# Redesigning an antibody interface against a sigma-70 region 4 subfamily protein

The starting design was an antibody Fv, a heavy and a light variable domain, set against a Bacillota protein of the sigma-70 region 4 subfamily.

Target sequence, possibly a single domain: MTDDILYRRYLGGDEDSLSALMERHGDKLTLYLDGCLHDLHESEDLMIEVFAYLIAKQPRIRDGGFRAYLYRSARRPTASAPRCGNTTGRAAGLGSC

Starting Fv: VH: QVQLLESGAVLARPGTSVKISCKASGFDITKYIMHWVKQRPGQGLEWIGGNRPKTGETMYDPKFQGRVTITADTSTSTVFMELSSLRSEDTAVYYCAREEDGVLAYWGQGTLVTVSS VL: DIQMTQSPSSLSASVGDRVTITCKASQDINDWLSWYQQKPEKAPKSLIYYTNKLQDGVPSRFSGSGSGTDYTLTISSLQPEDFATYYCLQLYSYPFTFGGGTKVEIK

The prefixes H: and L: mark the binder's heavy and light chains, and unprefixed residues belong to the target. Numbering runs sequentially along each chain and follows no antibody scheme. Every structure and binding change here was computed, not measured, and reflects how a predictive model rated each variant's interface.

The heavy chain sat over the target's Tyr10 to Asp16 stretch. H:Lys31 formed salt bridges with Asp14 and Asp16, H:Arg52 with Glu15, and H:Asp101 with Arg8. The light chain held the loop from Arg60 to Asp63, with L:Trp32 lying against Arg8, Leu11 and Arg60. Each round was compared with the best design so far, called the reference.

## Round 1: L:Leu91Arg

L:Leu91Arg left predicted binding essentially unchanged, and the starting design remained the reference. In CDR-L3, the leucine had only grazed Arg60. Arginine put a positive charge near that positive side chain, and L:Tyr50 lost its packing on Arg62, but neither change carried a clear cost.

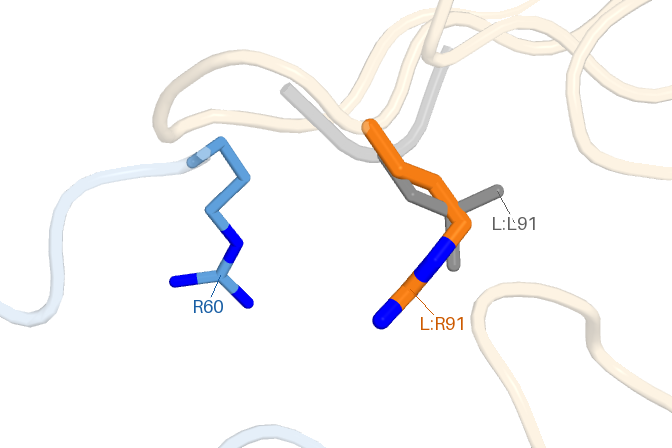
L:Leu91Arg beside Arg60, with the old side chain in gray, the new one in orange and target residues in blue. Each close-up shows one of several predicted models, with close polar atoms joined by dashes; the text counts only contacts that most of the models share.

## Round 2: H:Arg52Glu + L:Asp31Gln

With H:Arg52Glu + L:Asp31Gln, the modelled interaction got weaker, and the pair was dropped. H:Arg52 in CDR-H2 had hydrogen-bonded to Gln58 and the backbone of Tyr10 and Leu11, besides pairing with Glu15. L:Asp31 in CDR-L1 had paired with Arg62. The variant could not be placed reliably. Reversing one charge and removing the other plausibly spoiled both pairings, though their shares cannot be separated.

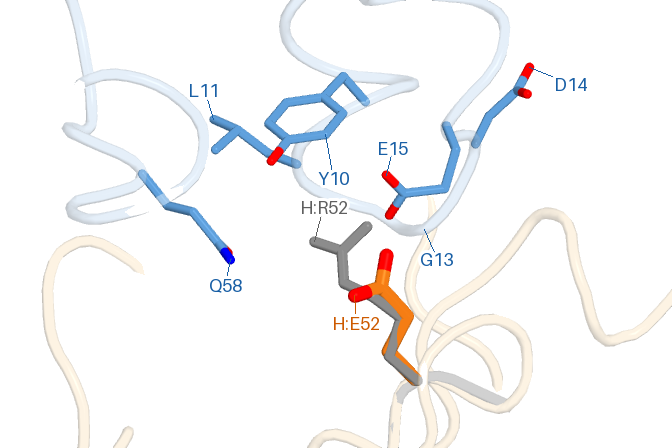
H:Arg52Glu laid onto the earlier design's pose, with Tyr10, Leu11, Glu15 and Gln58 among the residues drawn.

## Round 3: H:Ile33Tyr + L:Asn30Asp

H:Ile33Tyr + L:Asn30Asp brought a predicted loss and was not kept. H:Ile33 in CDR-H1 had rested on Gly12, their backbones hydrogen-bonded, while L:Asn30 in CDR-L1 had bonded to Arg62 and the Arg60 backbone. No dependable pose emerged. Tyrosine may have been too bulky so near the target's main chain, or aspartate may have lacked a needed hydrogen-bond donor.

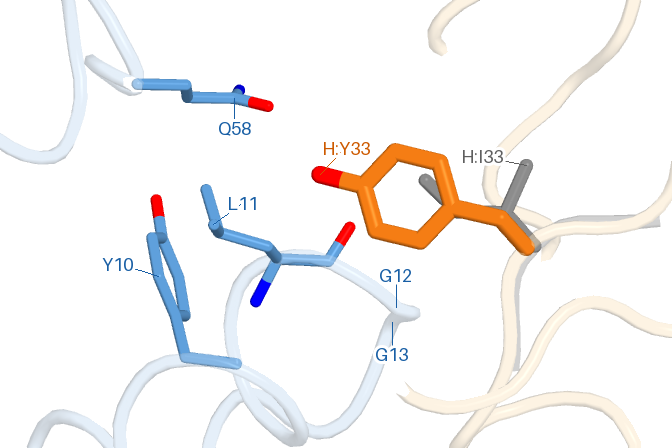
H:Ile33Tyr overlaid on the earlier design's pose, near Tyr10 through Gly13 and Gln58.

## Round 4: L:Tyr92Phe

L:Tyr92Phe reduced predicted binding, so the reference stood. This CDR-L3 tyrosine had packed against Arg60. Phenylalanine keeps the ring and gives up only the hydroxyl, yet the binding mode became uncertain. A polar group may be useful here, although the tyrosine had shown no hydrogen bond to the target.

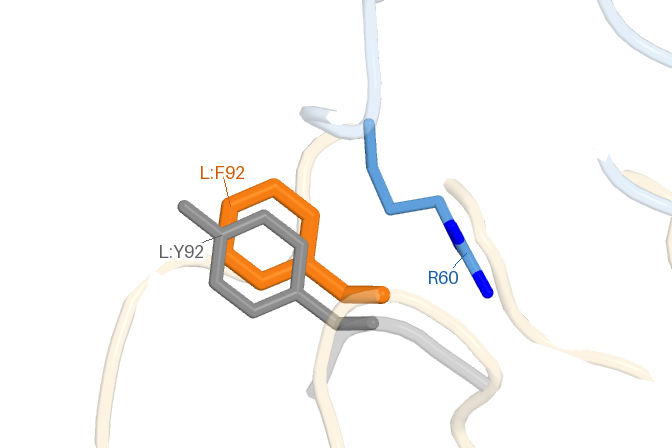
L:Tyr92Phe next to Arg60.

## Round 5: H:Gly102Ala

H:Gly102Ala improved predicted binding and became the reference. The CDR-H3 glycine had made no consistent target contact, whereas alanine just reached Arg8. L:Tyr50 meanwhile stopped packing on Arg62. So light a touch hardly explains the gain. Alanine allows fewer backbone conformations than glycine, so it may have steadied the loop carrying H:Asp101.

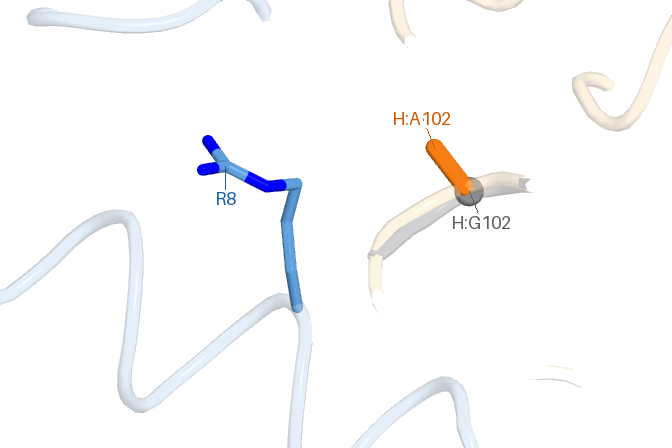
H:Gly102Ala and the target's Arg8.

## Round 6: H:Tyr32Asp

H:Tyr32Asp caused a large predicted loss and was discarded. The CDR-H1 tyrosine had only brushed Gly12 and Gly13, but with aspartate the complex had no trustworthy pose. The ring may have supported its own loop, and a negative charge could be unwelcome near the acidic run from Asp14 to Asp16.

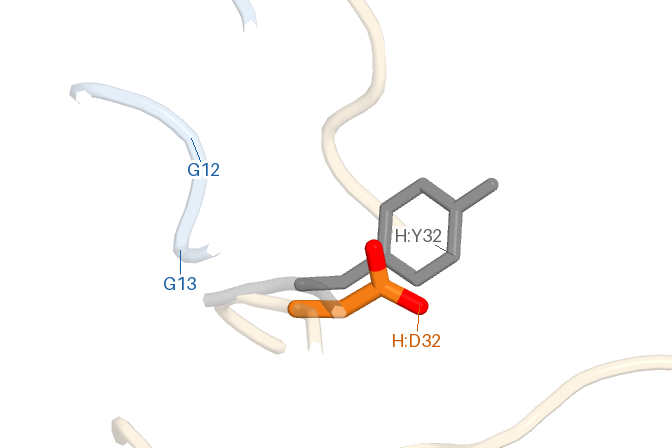
H:Tyr32Asp by Gly12 and Gly13.

## Round 7: L:Tyr92Phe

L:Tyr92Phe, now combined with the reference's H:Ala102, made the modelled interaction much weaker and was set aside. Tyrosine had still been lying against Arg60, and phenylalanine again left the placement unresolved. The same direction in both backgrounds strengthened the inference that a purely nonpolar ring suits this spot poorly.

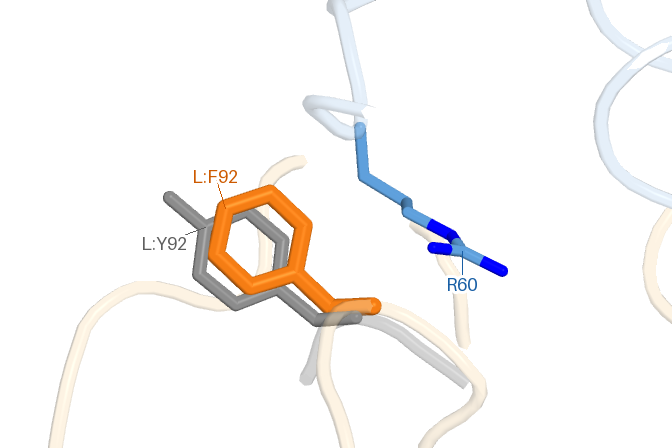
L:Tyr92Phe superimposed on the earlier design's pose, with Arg60.

## Round 8: L:Phe96Val

L:Phe96Val was expected to hurt binding and was not carried forward. The CDR-L3 phenylalanine had skimmed Arg60, while valine made no lasting target contact. L:Tyr50 packing on Arg62 and a salt bridge from L:Lys53 to Asp63 appeared without making up the loss. This position usually lies where the antibody's chains meet, so the ring may have helped shape the binding surface.

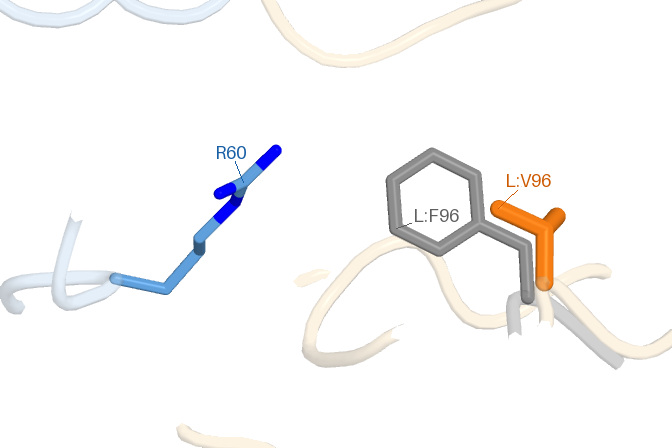
L:Phe96Val in relation to Arg60.

## Round 9: H:Lys54Arg + L:Tyr92Asp

H:Lys54Arg + L:Tyr92Asp gave a predicted gain, and both replacements entered the reference. In CDR-H2, arginine kept the lysine's packing on Glu15 and added a salt bridge to Asp16, a good use of its longer reach and broad charged tip. L:Asp92 touched Arg60 only lightly where tyrosine had packed, and L:Asn30 lost its bond to the Arg60 backbone. Aspartate's charge might still complement that basic loop, but neither replacement was tested alone.

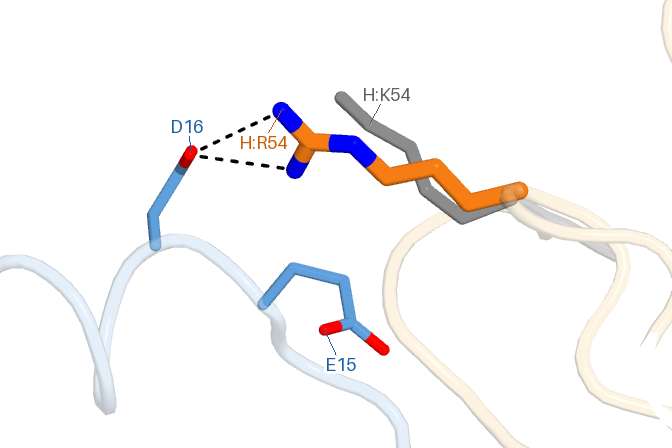
H:Lys54Arg with Glu15 and Asp16.

## Round 10: H:Lys31Tyr

After H:Lys31Tyr, predicted binding fell, and the lysine stayed. Both residues made the same backbone hydrogen bond from CDR-H1 to Asp14. Tyrosine added packing on Asp14 but gave up the salt bridge to Asp16, and H:Thr55 no longer packed on Glu15. On this acidic patch, positive charge seemed worth more than aromatic surface.

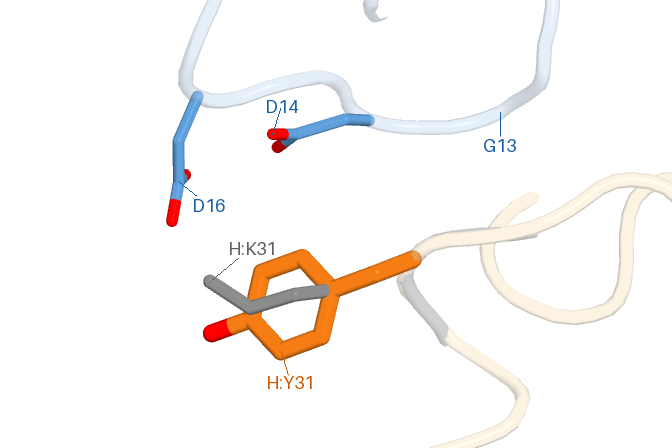
H:Lys31Tyr alongside Gly13, Asp14 and Asp16.

## Round 11: H:Arg52His + L:Asp92Glu

H:Arg52His + L:Asp92Glu sharply reduced predicted binding, and neither was retained. H:Arg52 had linked Glu15, Gln58 and the Tyr10 backbone, while L:Asp92 had been in marginal contact with Arg60. The variant's position on the target was uncertain. Histidine, shorter and mostly neutral, would struggle to reproduce arginine's network, making it the likelier cause, though the longer glutamate may have contributed.

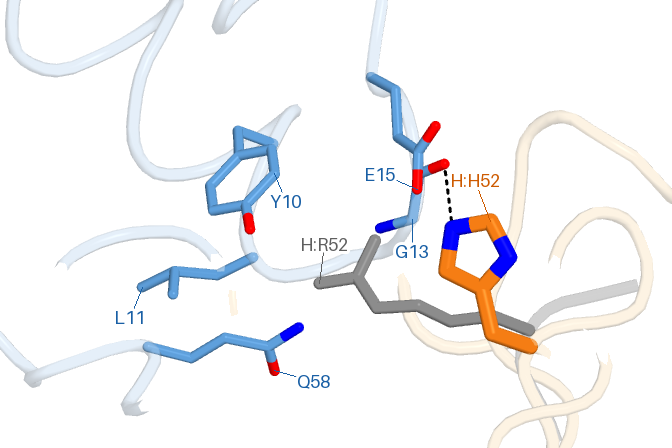
H:Arg52His amid Tyr10, Leu11, Gly13, Glu15 and Gln58.

## Round 12: H:Ala102Leu + L:Leu91Ile

H:Ala102Leu + L:Leu91Ile was expected to hurt considerably, leaving the reference as it was. H:Ala102 had been at the edge of Arg8, and the backbone of L:Leu91 had by now formed a hydrogen bond to Arg60. The prediction settled on no convincing arrangement. Leucine may have crowded CDR-H3, or isoleucine's branching beside the backbone may have disturbed CDR-L3.

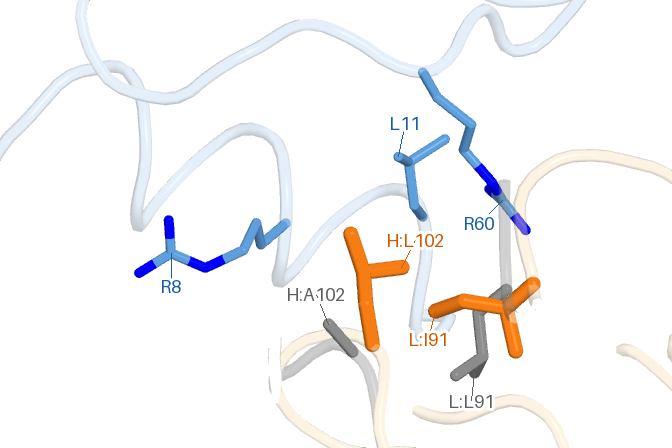
H:Ala102Leu + L:Leu91Ile with Arg8, Leu11 and Arg60.

## Round 13: L:Leu91Asn

L:Leu91Asn weakened the modelled interaction greatly and was rejected. Its backbone bond to Arg60 survived, but H:Asp101 lost its salt bridge to Arg8, L:Trp32 its bond to the Ile61 backbone, and H:Thr55 its packing on Glu15. Such scattered losses suggest that leucine helped position the surrounding loops. The arginine tolerated earlier has a long aliphatic stem that might do likewise, which asparagine lacks.

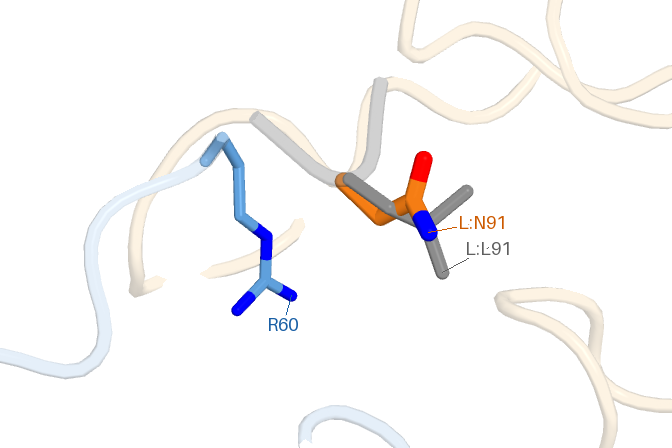
L:Leu91Asn near Arg60.

## Round 14: L:Trp32Tyr

With L:Trp32Tyr, the modelled interaction got stronger, and this variant took over as the reference. The CDR-L1 tyrosine preserved tryptophan's packing on Arg8, Leu11 and Arg60 and its hydrogen bond to the Ile61 backbone. It also packed on Ile61, while L:Tyr50 came to rest against Arg8. The smaller ring, still able to donate a hydrogen bond, probably fitted more snugly between the target's helix and loop.

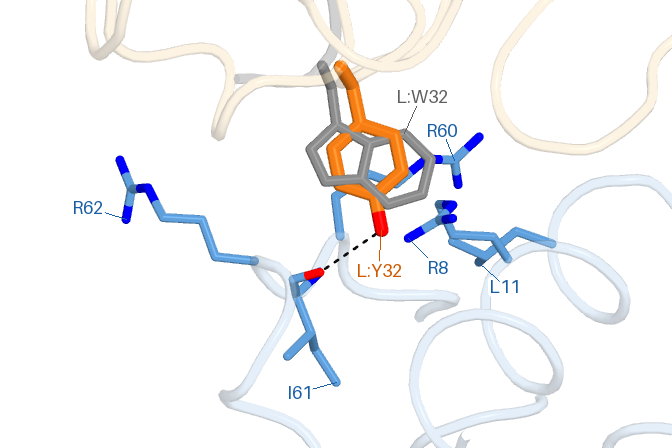
L:Trp32Tyr among Arg8, Leu11, Arg60, Ile61 and Arg62.

## Round 15: H:Thr55Lys + H:Asp101Leu

H:Thr55Lys + H:Asp101Leu made no appreciable difference to predicted binding and was not adopted. In CDR-H2, lysine exchanged threonine's faint contact with Glu15 for a hydrogen bond to the Ile55 backbone. In CDR-H3, leucine traded the Arg8 salt bridge for packing on Ile5 and Arg8. H:Arg52 lost its bond to Gln58, and L:Tyr50 its packing on Arg8. Gains and losses may simply have cancelled.

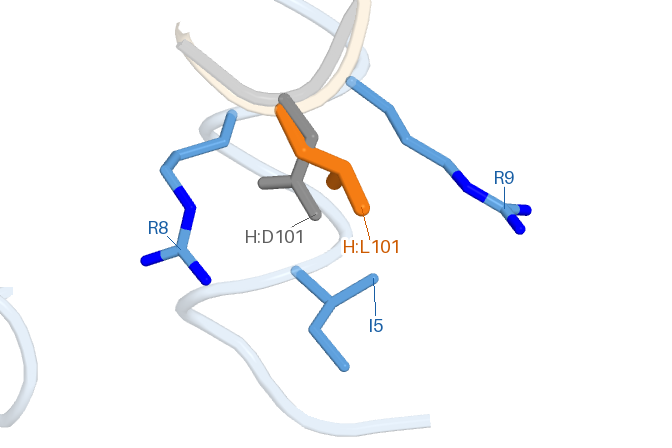
H:Asp101Leu facing Ile5, Arg8 and Arg9.

## Round 16: H:Tyr32His + H:Ile33Val

H:Tyr32His + H:Ile33Val was expected to help, and the pair joined the reference. Histidine brushed Gly12 and Gly13 just as tyrosine had. Valine kept the backbone bond and packing with Gly12 but no longer packed on Gly13, while H:Asp101 gained packing on Arg8. Smaller side chains may have let CDR-H1 settle against these glycines, with histidine still supplying the ring that aspartate lacked. The credit cannot be assigned to either alone.

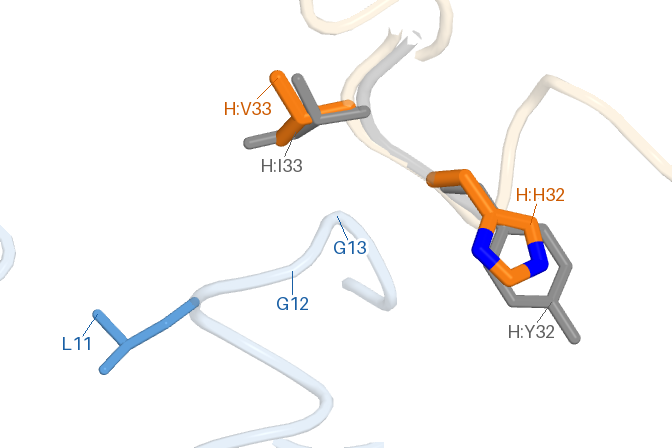
H:Tyr32His + H:Ile33Val beside Leu11, Gly12 and Gly13.

## Round 17: L:Leu91Tyr

L:Leu91Tyr led to a steep predicted loss, so leucine was retained. The backbone hydrogen bond to Arg60 persisted, and the contacts do not explain the drop. A rigid ring may fit the space within the antibody less well than a flexible aliphatic chain.

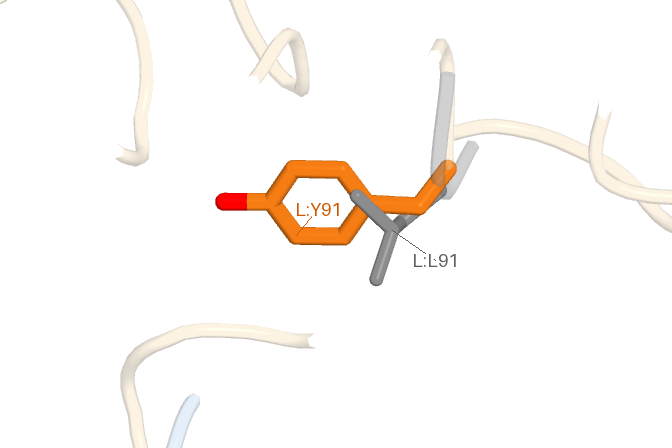
L:Leu91Tyr, with no target residue close enough to be drawn.

## The resulting design

The best design overall came from round 16 and carried H:Tyr32His + H:Ile33Val + H:Lys54Arg + H:Gly102Ala + L:Trp32Tyr + L:Tyr92Asp. Its predicted binding was far better than the starting design's, and its interface was modelled with confidence.

Final Fv: VH: QVQLLESGAVLARPGTSVKISCKASGFDITKHVMHWVKQRPGQGLEWIGGNRPRTGETMYDPKFQGRVTITADTSTSTVFMELSSLRSEDTAVYYCAREEDAVLAYWGQGTLVTVSS VL: DIQMTQSPSSLSASVGDRVTITCKASQDINDYLSWYQQKPEKAPKSLIYYTNKLQDGVPSRFSGSGSGTDYTLTISSLQPEDFATYYCLQLDSYPFTFGGGTKVEIK

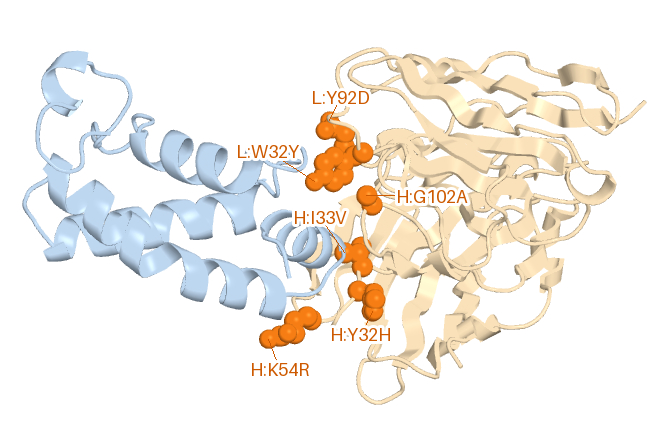
The whole final complex, with the target in pale blue, the binder in pale orange and side chains that differ from the start as orange spheres.

## What this target wants from a binder

The predictions favored positive side chains facing the acidic Asp14 to Asp16 patch. H:Arg52 joined Glu15, Gln58 and the backbone of Tyr10 and Leu11, while H:Arg54 paired with Asp16. H:Lys31 was preferred over tyrosine, although only its backbone bond to Asp14 remained in the final model. Near Gly12 and Gly13, the favored combination was compact: H:His32 with H:Val33.

Between the Arg8 helix and the Arg60 loop, the models favored an aromatic hydrogen-bond donor, with L:Tyr32 outperforming tryptophan. Acidic and polar residues met the target's arginines: H:Asp101 at Arg8, and L:Asp28 and L:Asn30 at Arg62. L:Tyr50 packed on Arg8 and Asp63. Residues with little side-chain contact mattered too, notably the small H:Ala102, the aliphatic L:Leu91 and the aromatic L:Phe96.

The predictions argued against aspartate in place of H:Tyr32, asparagine or tyrosine in place of L:Leu91, phenylalanine in place of L:Tyr92, and valine in place of L:Phe96. Replacing H:Arg52 or enlarging H:Ile33 or H:Ala102 also looked risky, though those changes were seen only in pairs.